The binder covers a surface near the N-terminus of a YbaK/EbsC family protein from Candidatus Faecousia sp., made up of a helix, a short loop and the edge of a β-strand. The 64-residue minibinder lays its first strand along that edge and brings its own helix against the target's. Nothing here is measured in a lab: all structures and outcomes are computed predictions.

Target sequence: MNEAEILDYLTTHGIDYEYQCHPAVLTMDEAERLALPHPECEARNLFVRESRTHRYFLLTAHARVDLKAFSRQQGLRSLSFASADELREILWLETGAVTPLALLNAPDVTLYLDEALLGSRIAVHPNTNTATVWLQTADLVSLLRTQCVPVVAVPFPCLA

Starting binder: LELEIKDPNLKPVMFDVTRKASGRVTVTVFLRDLEGEIHTQELSRRMTARELREYIAQIKRRMQ

Structure prediction before any mutation:
């Protein structure tokens, strides 16, 4: 799904959202310089691969994740970041556009969602790094589960 | 539904959309004048998904 298809999908499913088109954002520092709205809704999205099993996960967290502690906590093998090629092949995303909305087309990828995010809105890319969407985190979870995306909401071991 | 910019010297540089489950959409277009000052123009009405998609496309074309 491209950006327009994501917005159509949110609209037709009756989701309350905000959307902004902006210059490309590759880092959190770039987002801060653009003064994007609702900085308290920012989240970190990590596309990771489990060793030996070659399972892929998306991790969405409120802060930097201690991946070693996370893998231990969830009973997973060692996790490493997926390559740009894996991001493109599995999620159909370019670098800098990692988002849980991409899982609507990749239901074999499990979303691990930080429970700290459930009480608020979340800022996510609509499959492009030139736009941002804000929606209730609970609506995001419901939407993904309706499309049979596995969503596991747990506490995340985040760094300060 | 057509995007109308009252002053031809204003160029869209950014825009926001707020979409409510009721079908109400608010679009705010940020427009730069020849002196670099930012102006805003807002439209709020009910829109279908198709109408919203087409309106966004019109804004993006003007941002070129």
């Amino acid at each position: 799904m491209n950006e327009a298809e994501i917005l159509d999908y949110l609209t037709t499913h009756g989701i309350d959202y905000e959307y902004q088109c902006h210059p490309a954002v590759l880092t959190m520092d770039e987002a801060e310089r653009l003064a994007l709205p609702h900085p308290e809704c920012e989240a970190r999205n990590l596309f990771v691969r489990e060793s030996r099993t070659h399972r892929y996960f998306l991790l969405t967290a409120h802060a930097r994740v201690d991946l070693k502690a996370f893998s231990r906590q969830q009973g997973l093998r060692s996790l490493s970041f997926a390559s740009a090629d894996e991001l493109r092949e599995i999620l159909w995303l370019e670098t800098g556009a990692v988002t849980p909305l991409a899982l609507l087309n990749a239901p074999d990828v499990t979303l691990y969602l930080d429970e700290a995010l459930l009480g608020s809105r979340i800022a996510v890319h609509p499959n492009t790094n030139t736009a941002t969407v804000w929606l209730q985190t609970a609506d995001l979870v419901s939407l993904l589960r309706t499309q049979c995306v596995p969503v596991v909401a747990v506490p995340f071991p985040c760094l300060a | 539904l057509e995007l109308e910019i009252k002053d031809p010297n204003l160029k869209p540089v950014m825009f926001d959309v707020t979409r409510k489950a009721s079908g109400r959409v608010t679009v705010t277009v940020f427009l730069r004048d020849l002196e670099g000052e930012i102006h805003t123009q807002e439209l709020s009405r009910r829109m279908t998904a198709r109408e919203l998609r087409e309106y966004i496309a019109q804004i993006k074309r003007r941002m070129q």

The first design, A21R, leaves predicted binding about where it was. Binder A21 sits in the loop after the first strand, resting against target G14 and hydrogen-bonding through its backbone to target D16. Arginine keeps that bond and trades the G14 contact for packing and a salt bridge with D16. An exposed ion pair competes with water, which may explain the lack of gain. Alanine stays.

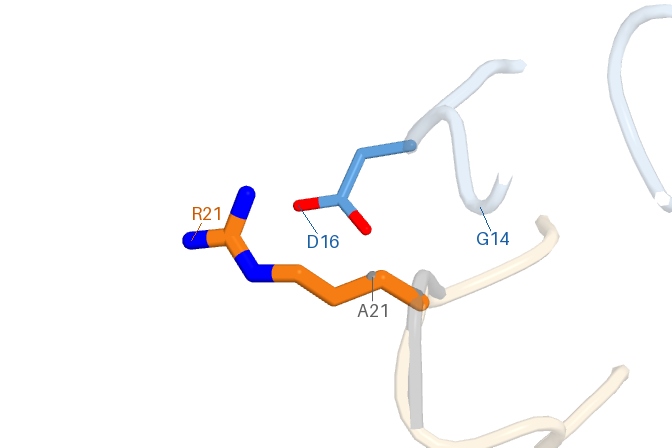
A21R beside target G14 and D16, with the old side chain gray, the new one orange and target residues blue. Here and below, any dashes link polar atoms that lie close in one sampled model; a bond that most other predictions lack is treated as absent in the text.

With M14F, the binder's modelled hold on the target is essentially unchanged. Methionine and phenylalanine both lie against target Q20 from the binder's first strand, so the ring finds no new partner, and binder D16 loses its hydrogen bond to Q20. The substitution is not kept.

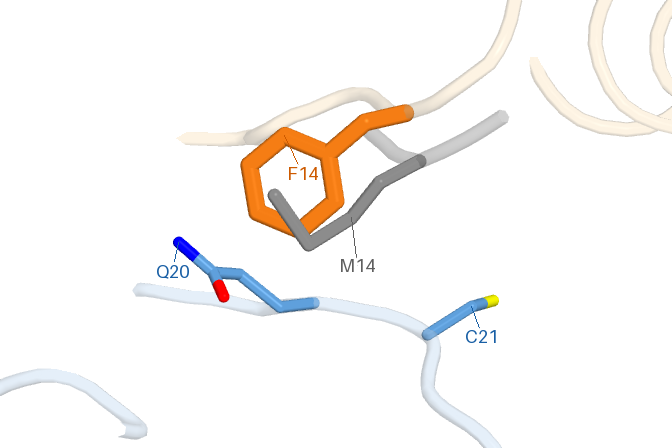
M14F with target Q20 and C21.

Under V17S, predicted affinity falls sharply. Binder V17 pairs its backbone with target Y19 and nestles against that tyrosine, whereas the serine variant cannot be placed reliably on the target. Valine is β-branched, hydrophobic and well suited to strands, so a small polar replacement probably undermines both the packing and the strand pairing. Valine remains.

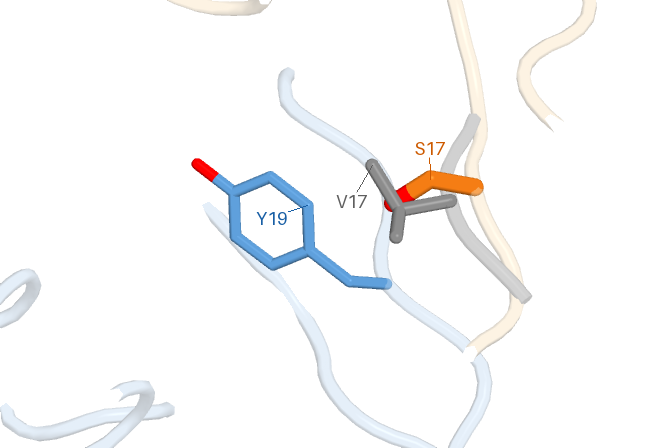
V17S with target Y19.

The K20R variant is predicted to bind about as tightly as the best design so far, still the starting one. Both positive side chains only graze target D16 from the binder's strand. Binder M14 and D16 lose contacts with target Q20, at no evident cost. Lysine is retained.

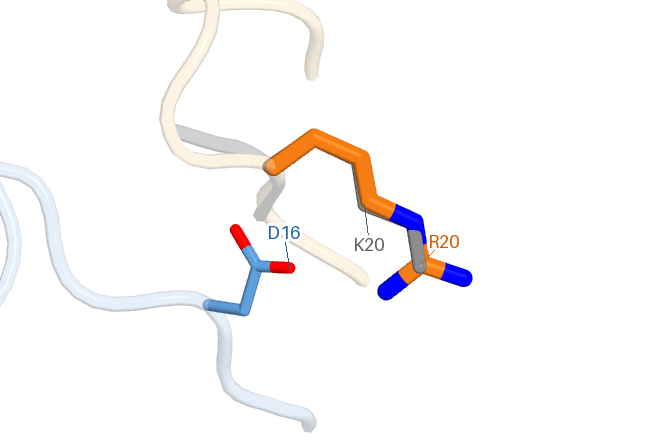
K20R with target D16.

D16N greatly improves predicted affinity. In the binder's strand, aspartate lies against target Q20 and hydrogen-bonds to it. Asparagine keeps the bond, adds hydrogen bonding to target E18 and shifts its packing onto that glutamate. The likely reason is that a negative charge near E18 gives way to a neutral amide of similar size, able to donate a hydrogen bond to the carboxylate. This becomes the best design so far, and N16 is carried forward.

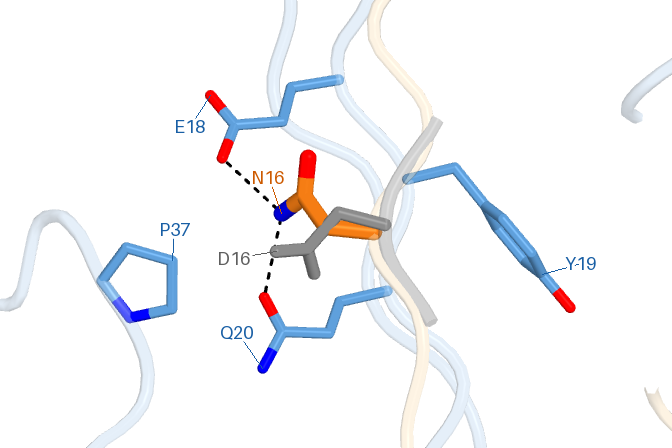
D16N with target E18, Y19, Q20 and P37.

R53Q makes little difference to predicted binding. From the binder's helix, R53 leans on target D8 and forms a salt bridge with it. Glutamine instead rests against target A4 and hydrogen-bonds to its backbone. Either the new contacts compensate or the old ones contribute little. Arginine stays.

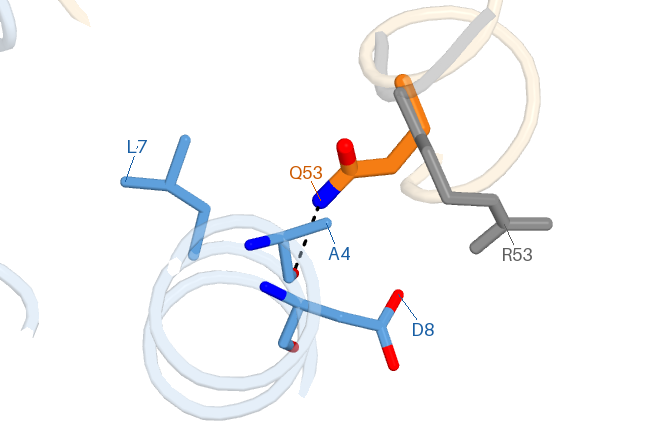
R53Q with target A4, L7 and D8.

With R53G, the computed hold is again much the same. Glycine has no side chain to reach target D8 and makes no lasting contact elsewhere on the target, which suggests that the salt bridge is dispensable even without compensation. The substitution is set aside.

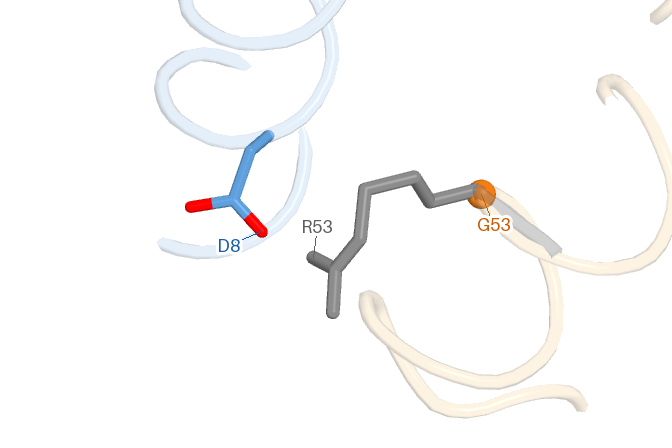
R53G with target D8.

Under R19H, predicted affinity rises. Binder R19, toward the end of the first strand, pairs its backbone with target Y17 and lies against target T11 and Y17. Histidine preserves all this, also touches target G14 and hydrogen-bonds to the backbone of target I15, while binder A49 gains contact with target D8. The compact ring seems to fit the corner where the target's helix turns into its loop better than a long, flexible arginine does. H19 joins N16 in the best design so far.

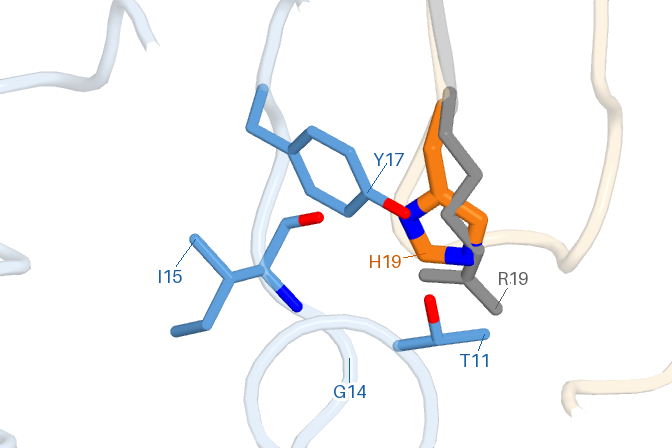
R19H with target T11, G14, I15 and Y17.

The A21K variant is expected to bind about as tightly as the best design so far. Like alanine, lysine in this binder loop touches target G14 and bonds through its backbone to target D16. It forms no salt bridge and, as with arginine, the positive charge brings no apparent benefit. Alanine is kept.

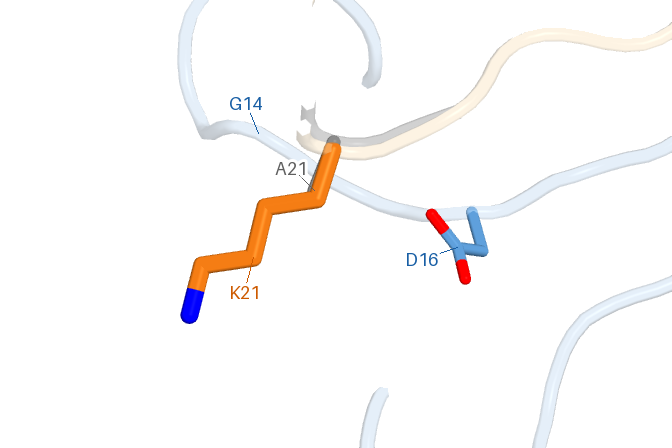
A21K with target G14 and D16.

I56M leaves predicted affinity roughly as it is. Binder I56 reaches from the helix to target Y19, and the longer methionine also reaches target L7. Elsewhere, binder M14 gains contact with target C21, and binder F15 pairs its backbone with that cysteine. The contacts do not explain why these additions bring no gain. Isoleucine stays.

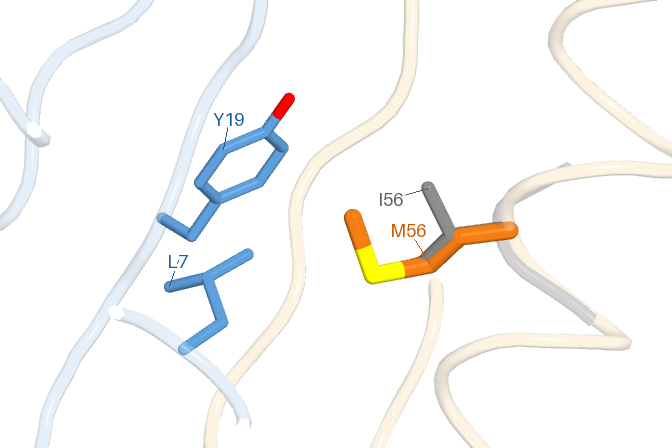
I56M with target L7 and Y19.

R53S hardly moves predicted binding. The short serine gives up the packing and salt bridge with target D8 and finds no stable partner on the target, and binder A49 loses touch with D8 too. As with glycine, D8 appears to matter little. The substitution is not adopted.

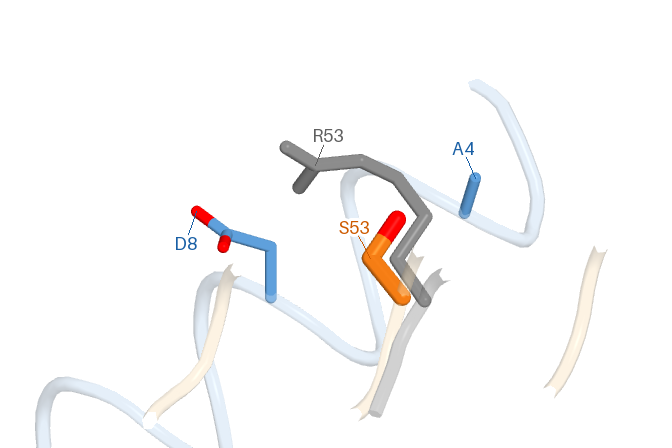
R53S with target A4 and D8.

With K6P, the modelled hold is largely unchanged. This binder loop position has no persistent contact with the target as either lysine or proline, so losing the charge and stiffening the backbone probably have little bearing on the interface. Lysine remains.

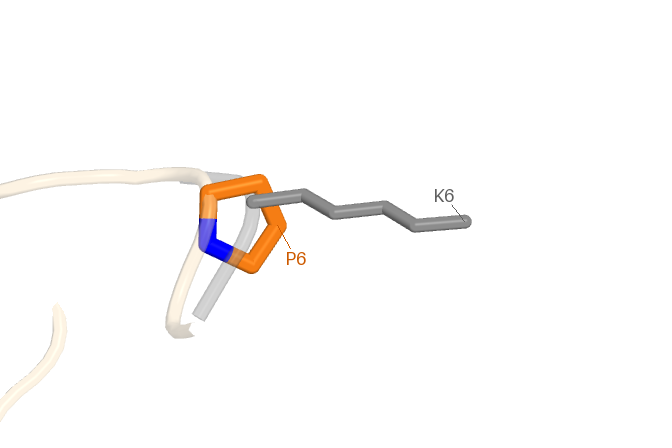
K6P, with no target residue close enough to be drawn.

Under R53E, predicted affinity stays about level. The reversed charge on the binder's helix removes the salt bridge to target D8, and glutamate only brushes target A4. Repulsion from D8 might seem likely, but the side chain apparently has room to avoid it. Arginine is again retained.

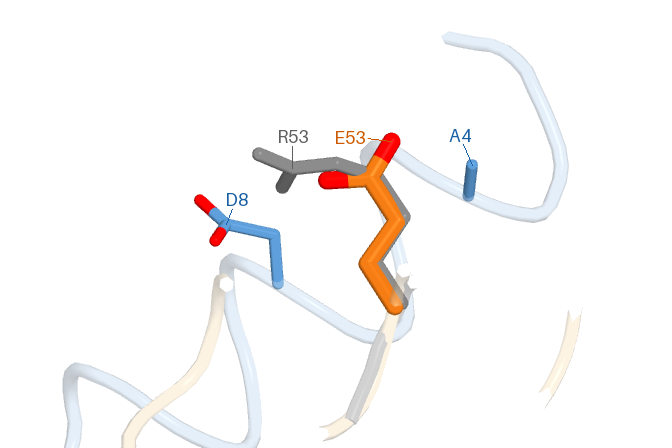
R53E with target A4 and D8.

The K20Y variant is predicted to bind about as well as the best design so far. Lysine skims target D16, and tyrosine skims both that residue and target I15, so the ring gains little foothold. Binder N16 exchanges its hydrogen bond to target Q20 for simple packing, and binder M14 loses contact with Q20. This hints that the bond to E18 is the more important one for N16. Lysine stays.

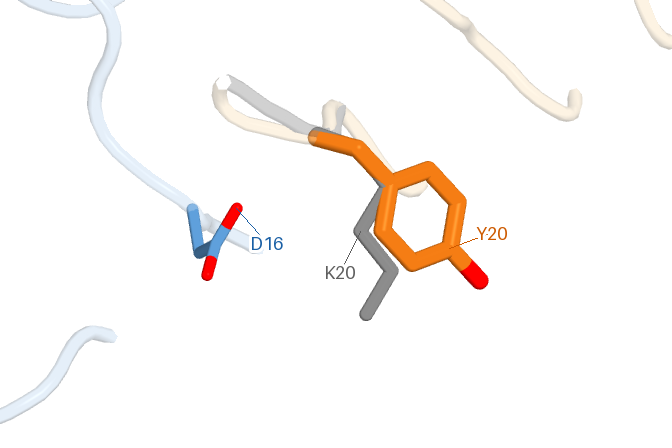
K20Y with target D16.

H19F leaves predicted affinity near its current level. Phenylalanine keeps the binder's backbone pairing with target Y17 and the contacts with target T11, G14 and Y17. It lies against target I15 instead of hydrogen-bonding to its backbone, and binder A49 loses contact with target D8. A ring filling this corner therefore seems sufficient without the side-chain hydrogen bond. Histidine is kept.

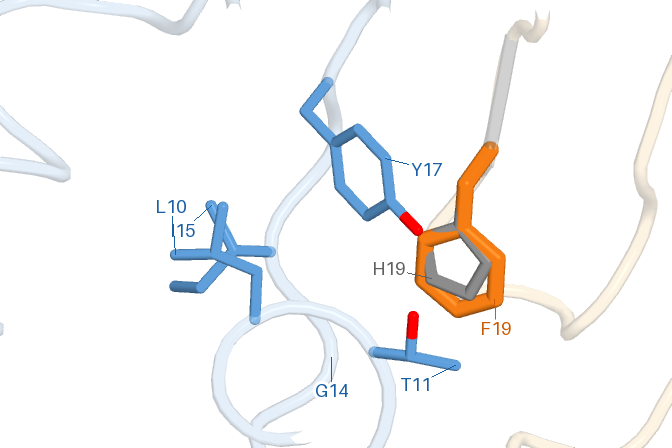
H19F with target L10, T11, G14, I15 and Y17.

H19Q weakens predicted binding. Glutamine retains the binder's backbone pairing with target Y17 and still touches target T11 and Y17, but loses both G14 and I15 in the target's loop. Its contacts resemble those of the earlier arginine, supporting the inference that rings engage this loop better than flexible polar chains do. Histidine remains.

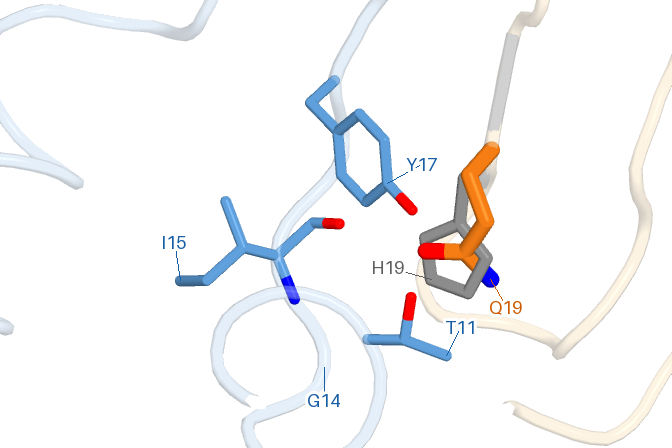
H19Q with target T11, G14, I15 and Y17.

The best design overall carries D16N and R19H. Its interface is confidently modelled, and it is predicted to bind far better than the starting design.

Final binder: LELEIKDPNLKPVMFNVTHKASGRVTVTVFLRDLEGEIHTQELSRRMTARELREYIAQIKRRMQ

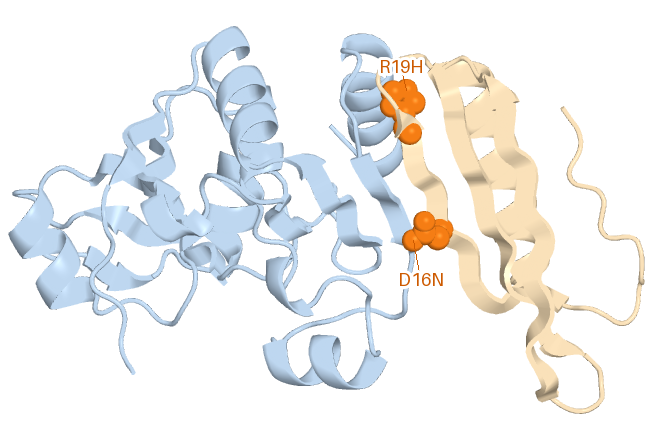
The whole final complex, with the target pale blue, the binder pale orange and the side chains that differ from the start as orange spheres.

For this target, the predictions favor a binder strand paired with target Y17 and Y19, with binder positions 16, 17 and 19 carrying the interface. Position 16 does best with a neutral hydrogen-bond donor, asparagine, facing target E18 and Q20. Position 17 wants a hydrophobic, strand-forming residue against target Y19, although valine and serine are the only residues compared. Position 19 wants a ring, histidine or phenylalanine, that reaches from target T11 and Y17 to the loop at G14 and I15. The residues to avoid are aspartate at 16, serine at 17, and arginine or glutamine at 19.

Binder positions 6, 14, 20, 21, 53 and 56 tolerate the substitutions tried, and salt bridges from 21 or 53 offer no clear predicted advantage. Binder F15, A49 and K60 also touch the target, K60 through a salt bridge to E3 and a hydrogen bond to Y19, but their importance is untested. The modelled gains come from matching charge and shape along the paired strand.